# Mutating a nanobody against the flagellar assembly factor FliW

The target was FliW, a flagellar assembly factor from bacteria of the family Geodermatophilaceae. The modelled site was a set of β-strands and adjoining loops, with nonpolar side chains lying among polar and charged ones.

Target sequence: MVSLQVRERSAGSTRPGTSSSAAPARTPAEVPAPVGVLALSLTEPLPGFPAHRDYVLVPAEDGGRLFWLQSVAPDGPRFLAVPAAAYFPDYAPTVPGAACRELGVADPREARLFCLVTVPDGDAAAATANLRAPVVVNPATHQARQVVLPDSVHPIRRSLRR

Starting nanobody: QVQLQESGGGLVQAGGSLRLSCAASGRTDNIPLQGWYRQAPGKERELVATIDDDGSKYYADSVRGRFTIARDNAKNTVYLQMNSLNPEDTAVYYCNALRRDSARHRLHVYWGQGTQVTVSS

Folding the sequences together gives this model.
């Protein structure tokens, strides 16, 4: 499988967001959930899968809290992932500047972070997320990579339970 | 169980235009994403353009403004209109389709066999 570079998705027509603070909410507007499938080009392959750079990010359920990161190759791997913001609101890692430049991210706060999930022995109650090595996604360029954070305070096995 | 057939490739002089077609047959329901990729000799395959099921489109920077992706649902066909071609566009062009297995939210990826585009200077 050849590595492909993903560019910014055509802007969809879309709807008003919900409101807030110095700019009060739009009624009954809600921010449209990211829908459907997002094509991604990994700038670096995931460890153990050097032949796979083209992926899609696919909802694994209807609530937008669980996703597959799935290779486009017919026999390619897939990884369970969660949006970090959905589970870990205080998680605000410093993404290294070199990774941001590689991904075309001008403001690190605009990147989307997904954490890969491990489900030990198929036990969903024991599921954990790797907060030490998030997959950093630039939704504007469709580029992504897994970034091992230099700071050791982030756990590699954070429980998904509250 | 989706079959994809590309057509419309060929030889064209620089500055010319071509229109590629990708006809889908078989199980063509539940396809959230379709795309065009290309592979030049000695290079890795690269994404060119995508269209999703709500019609949102993506283009690689190298083709933005010159190429247009479109879908005709009645014919189950995705097109790539390629204008202002230059020799660097020479490649085998592949289409793909990602079909959702609704039972498990699994995507199955289908590829065409490819069509050659050659742009002479």
């Amino acid at each position: 499988m050849v590595s492909l570079q993903v560019r910014e998705r055509s802007a969809g027509s879309t709807r008003p967001g919900t409101s807030s603070s110095a700019a009060p909410a739009r009624t009954p507007a809600e921010v449209p959930a990211p829908v459907g499938v997002l094509a991604l080009s990994l700038t670096e392959p995931l460890p153990g899968f050097p032949a796979h750079r083209d992926y899609v990010l696919v909802p694994a359920e209807d609530g937008g809290r669980l996703f597959w990161l799935q290779s486009v190759a017919p026999d390619g791997p897939r990884f369970l992932a969660v949006p970090a913001a959905a589970y870990f609101p205080d998680y605000a890692p410093t993404v290294p500047g070199a990774a941001c430049r590689e991904l075309g991210v001008a403001d690190p706060r605009e990147a989307r972070l997904f954490c890969l999930v491990t489900v030990p022995d198929g036990d969903a109650a024991a599921a954990t997320a790797n907060l030490r090595a998030p997959v950093v996604v630039n939704p504007a360029t469709h580029q992504a990579r897994q970034v091992v954070l230099p700071d050791s305070v982030h756990p590699i096995r954070r429980s998904l339970r509250r | 169980q989706v079959q994809l057939q590309e057509s419309g490739g060929g030889l064209v002089q620089a500055g010319g235009s071509l229109r590629l077609s990708c006809a889908a047959s078989g199980r063509t329901d539940n396809i959230p994403l379709q795309g065009w990729y290309r592979q030049a000799p000695g290079k890795e395959r690269e994404l060119v353009a995508t269209i999703d099921d709500d019609g949102s489109k993506y283009y690689a920077d190298s083709v933005r403004g010159r190429f247009t992706i479109a879908r005709d649902n009645a014919k189950n066909t995705v097109y790539l209109q390629m204008n202002s071609l230059n020799p660097e566009d020479t490649a085998v062009y592949y289409c793909n389709a990602l079909r959702r297995d609704s039972a498990r939210h699994r995507l199955h990826v289908y590829w065409g066999q490819g069509t050659q585009v050659t742009v002479s200077s």

All structures and outcomes here were computed, with a model's judgment of each interface standing in for an experiment. Each step mutated the baseline, meaning the best design so far, and was compared with it. Numbering runs sequentially along each chain, without an antibody scheme.

1. The nanobody received P32I in CDR1 and R106Y in CDR3. The starting design had no reliable placement on FliW, so neither old residue had known partners. The pair was predicted to diminish binding and was dropped. The variant could not be placed with confidence either, leaving the loss unexplained.

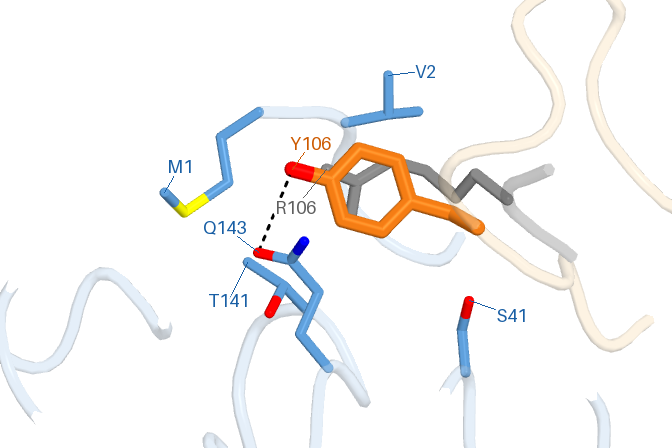
R106Y near target S41, T141 and Q143, with the old binder laid onto the new pose, the old side chain gray, the new one orange and target residues blue. Only one of the repeated predictions is pictured each time, with dashes for its possible hydrogen bonds; the text goes by what most predictions agree on, which may be fewer bonds.

2. Y58Q in CDR2 was combined with L98K and H105T in CDR3, again at positions with unknown contacts. Binding was predicted to diminish, and the baseline stayed. The mutations removed two rings and put a charge in place of a leucine, but the pose remained too uncertain to show which change mattered.

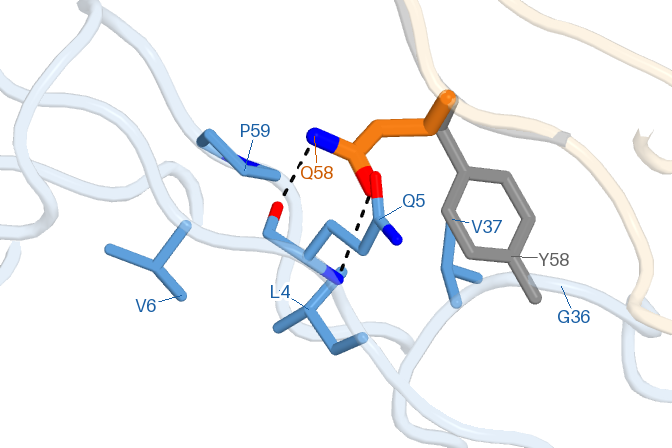
Y58Q near target G36, V37 and P59, with the old binder laid onto the new pose.

3. D52I in CDR2 and R104L in CDR3 made two charged residues hydrophobic; neither had an assignable partner. These mutations were also predicted to diminish binding and were discarded. The added nonpolar surface brought no dependable pose to interpret.

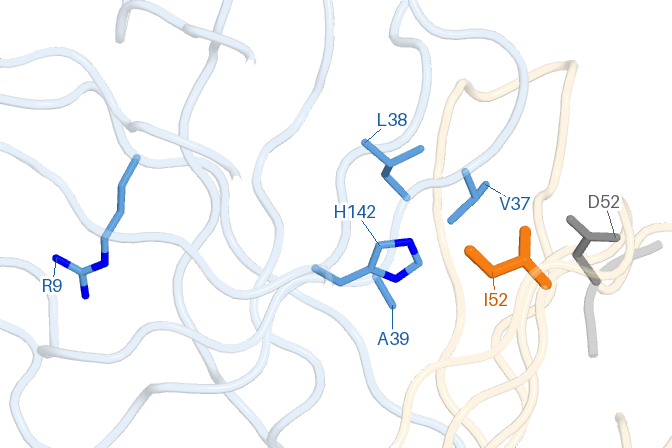
D52I with target V37, L38, A39 and H142.

4. R104K and L107P changed two CDR3 residues whose contacts were likewise undefined. Together they were predicted to boost binding greatly, and the variant became the baseline. It had a credible pose, in which P107 lay against target V58, W68, Q70 and R78 and hydrogen-bonded through its backbone to R78. K104 only grazed target A60 and W68. Proline may have stiffened the loop while fitting its compact ring against this patch, although the two mutations were not tested separately.

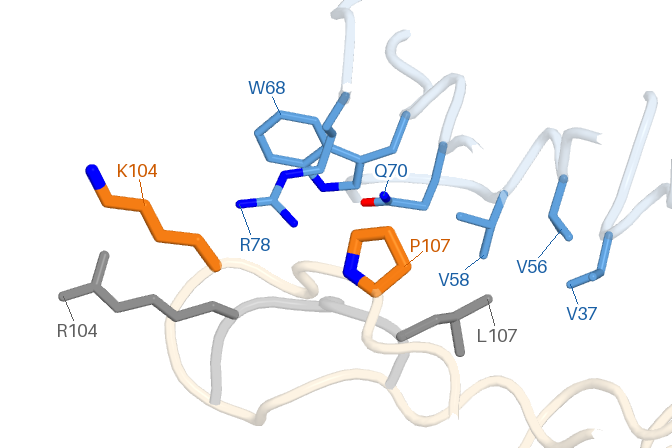
L107P and R104K with target V58, W68, Q70 and R78.

5. S102E, H105G and R106Y all fell in CDR3. S102 had no stable partner, H105 touched target A60 and made a backbone hydrogen bond to W68, and R106 rested on target W68 and the similarly charged R78. Predicted binding was essentially unchanged, so the baseline was kept. E102 remained free, G105 preserved the backbone bond, and Y106 retained both neighbors. As the pose shifted, binder L98 reached target V58, while P107 lost its bond to R78. Relief of charge repulsion may have offset the lost contacts.

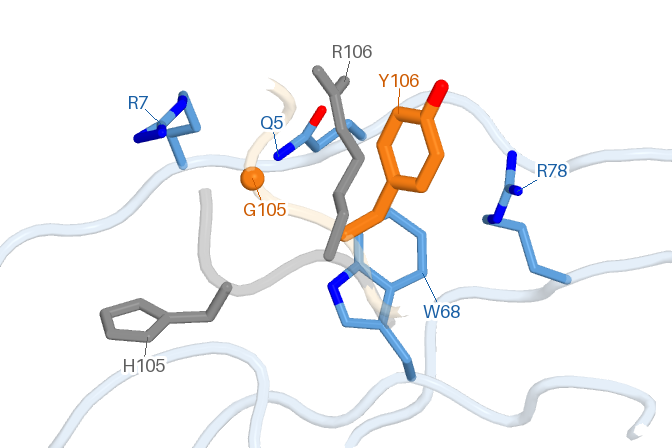
H105G and R106Y beside target W68 and R78, with the old binder laid onto the new pose.

6. N96Y and L98F introduced two aromatic rings into CDR3, where N96 had brushed target V72 and L98 had leaned on target V56. The combination was predicted to diminish binding sharply and was set aside. The nanobody no longer had a trustworthy placement. The rings may have been too bulky for this valine-rich surface, but no contacts could confirm that.

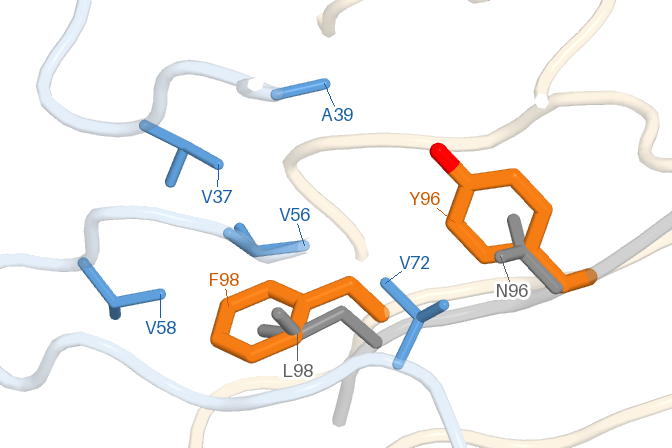
L98F and N96Y with target V56, V58 and V72.

7. L33A, Y58T and L98F altered all three CDRs. L33 had covered target V37, A39 and V56; Y58 had touched target H142 and hydrogen-bonded to the T141 backbone; L98 had met V56. Predicted binding diminished greatly, and the baseline stood. A33 reached only V37 and T58 only H142, whereas F98 spread over target V56, Q70 and V72. The shifted pose brought binder P32 onto target V58 and binder D52 onto V37, but broke the salt bridge from framework R45 to target D54. The new packing apparently could not replace what was lost.

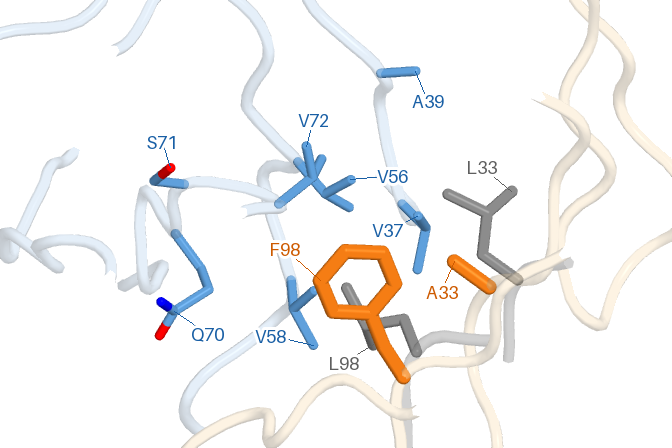
L98F and L33A with target V37, A39, V56, Q70 and V72.

8. Y58L and R100I substituted aliphatic side chains for two hydrogen-bond donors. Y58 had engaged target T141 and H142, while R100 in CDR3 had lain along target V58 and bonded to the P59 backbone. The pair was predicted to diminish binding and was not retained. L58 found no lasting partner, and I100 kept only the V58 contact. Binder H105 gained contacts with target E61 and D62 in the altered pose, but L33 left V56, R106 left W68, and P107 lost its backbone bond. The missing hydrogen bonds probably contributed, since neither new side chain could make them.

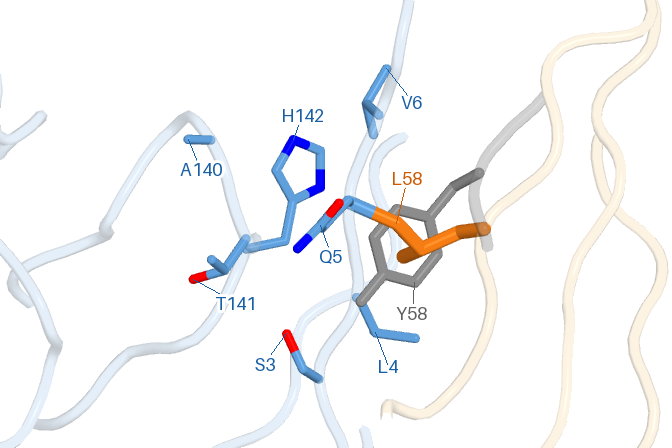
Y58L with target A140, T141 and H142.

9. T50R in CDR2 accompanied R100Y and R106K. T50 had scarcely reached target A39, R100 had contacted target V58 and P59, and R106 had rested on W68 and R78. The model predicted greatly diminished binding, leaving the baseline in place. R50 pressed against A39 and bonded to target S41, and Y100 kept the arginine's contacts while adding V37. K106, however, lost its packing while remaining near the positive R78. The pose moved, again bringing H105 to E61 and D62, but the nanobody lost its D54 salt bridge, its T141 bond and the contact of L33 with V56. These losses plausibly outweighed the local gains.

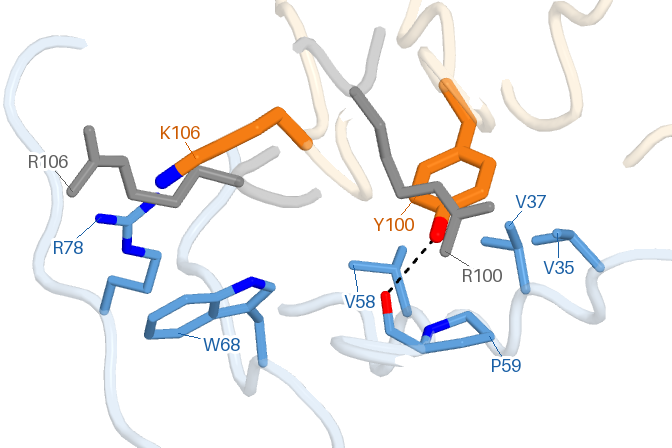
R100Y and R106K with target V37, V58, P59, W68 and R78.

10. Y58W, N96Q and R106H were made together. On the target, Y58 had engaged T141 and H142, N96 had skimmed V72, and R106 had met W68 and R78. This set was predicted to diminish binding steeply and was rejected. W58 both touched and hydrogen-bonded to H142, Q96 remained marginal, and H106 kept its packing and bonded to R78. In the shifted pose, binder L98 gained V58 while R45 lost its salt bridge to D54. The local contacts did not explain the decline; the broken bridge may have contributed.

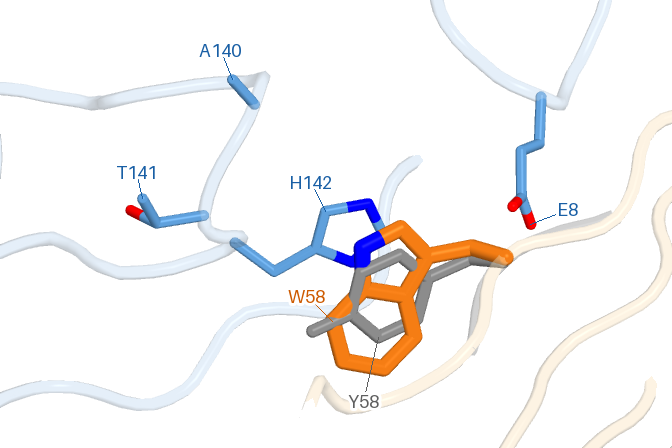
Y58W near target A140, T141 and H142, with the old binder laid onto the new pose.

11. Y58S removed the ring that had met target T141 and H142, and L98Y enlarged the residue on target V56. Binding was predicted to diminish greatly, and neither mutation was kept. No reliable pose remained. Lost contact at one position and crowding at the other were possible causes, but could not be distinguished.

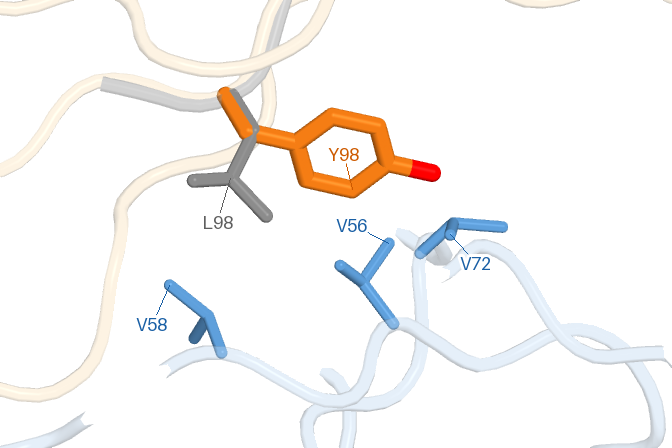
L98Y near target V56, V58 and V72, with the variant laid onto the earlier design's pose.

12. L98A shortened the side chain on target V56, and P107L replaced the proline seated against target V58, W68, Q70 and R78. The two were predicted to diminish binding severely, so the baseline held. Placement became uncertain, as it had been in every earlier design with L107. This was consistent with proline organizing CDR3, although lost packing at position 98 could also have been responsible.

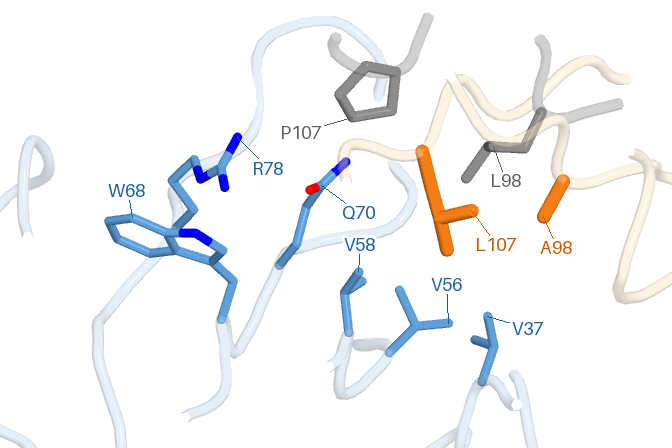
P107L and L98A with target V56, V58, W68, Q70 and R78.

13. D53S in CDR2 joined Y58W and R106Y. D53 had no persistent contact, Y58 had engaged target T141 and H142, and R106 had lain against target W68 and R78. The trio was predicted to boost binding and was carried into the baseline. S53 stayed free, W58 covered T141 and H142 and bonded to the target A140 backbone, and Y106 kept its packing without the charge repulsion. The pose shifted, costing L33 its contact with V56, H105 its contact with A60, and P107 its backbone bond. Unlike in step 10, R45 kept its salt bridge, and it also packed against D54. Both aromatic mutations had appeared before without a gain, so the benefit probably depended on the combination.

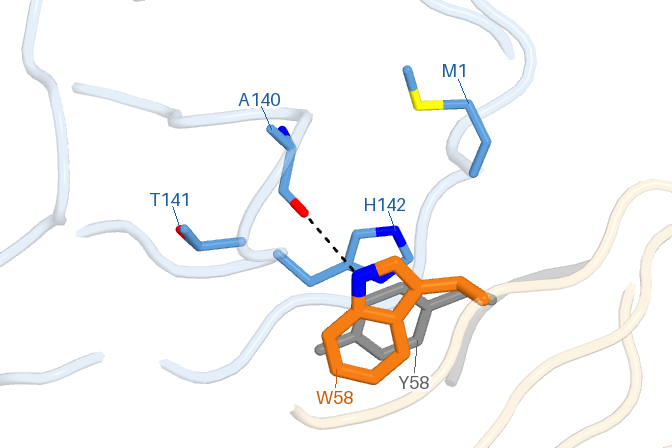
Y58W with target A140, T141 and H142.

14. L33V trimmed the CDR1 residue on target V37 and A39, and R100S shortened the one bonded to the target P59 backbone. Predicted binding diminished sharply, and the variant was dropped. It could not be placed reliably; perhaps the shorter side chains no longer reached their partners.

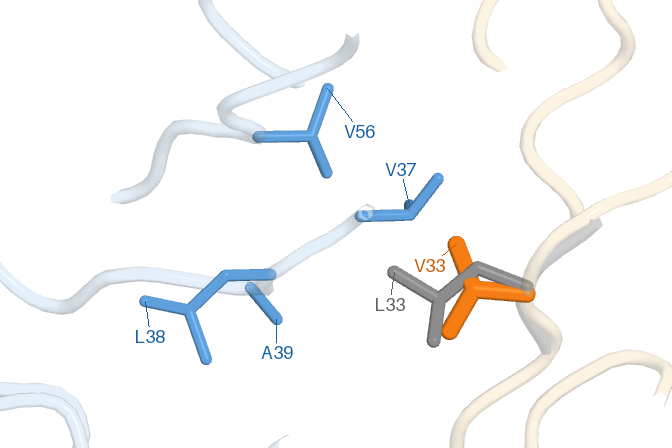
L33V near target V37, A39 and V56, with the variant laid onto the earlier design's pose.

15. L33P and S56P were combined with the reversion Y106R. L33 had touched target V37 and A39, S56 in CDR2 had no regular partner, and Y106 had rested on target W68 and R78. The mutations were predicted to diminish binding greatly and were not adopted. With the pose again uncertain, loop distortion by the prolines and renewed repulsion from R78 remained only conjectures.

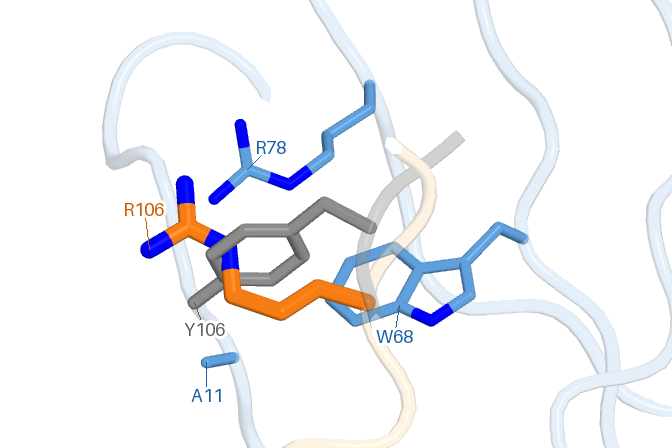
Y106R with target W68 and R78.

The best design came from step 13. It carried D53S, Y58W, R104K, R106Y and L107P, and was predicted to bind far better than the starting nanobody, through a confidently modelled interface.

Final nanobody: QVQLQESGGGLVQAGGSLRLSCAASGRTDNIPLQGWYRQAPGKERELVATIDSDGSKWYADSVRGRFTIARDNAKNTVYLQMNSLNPEDTAVYYCNALRRDSAKHYPHVYWGQGTQVTVSS

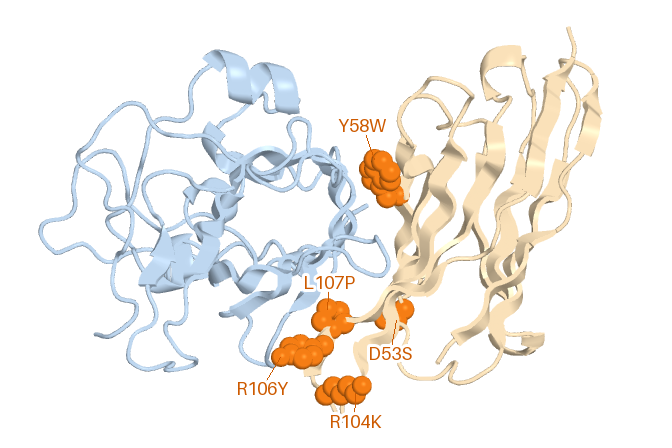
The whole final complex, with FliW pale blue, the nanobody pale orange and side chains that differ from the start as orange spheres.

The predictions favored a binder that covered FliW's nonpolar surface with aliphatic side chains: P32 and L33 on target V37, L33 and L47 on A39, L98 on V56 and V58, and V109 on V72. Near target W68 and R78, they favored proline at binder position 107 beside an uncharged aromatic residue at 106. Hydrogen bonds ran from binder W58, R100 and W111 to the target backbone at A140, P59 and V72, respectively. Framework Y37 and R45 met target D54, with R45 supplying the salt bridge.

The predictions disfavored designs that shortened L33 or R100, replaced L98 or P107, put a nonaromatic residue at binder position 58, or shifted the pose enough to break the salt bridge. Because every step combined mutations, these preferences were inferred from patterns across variants, and none was established for a single residue alone.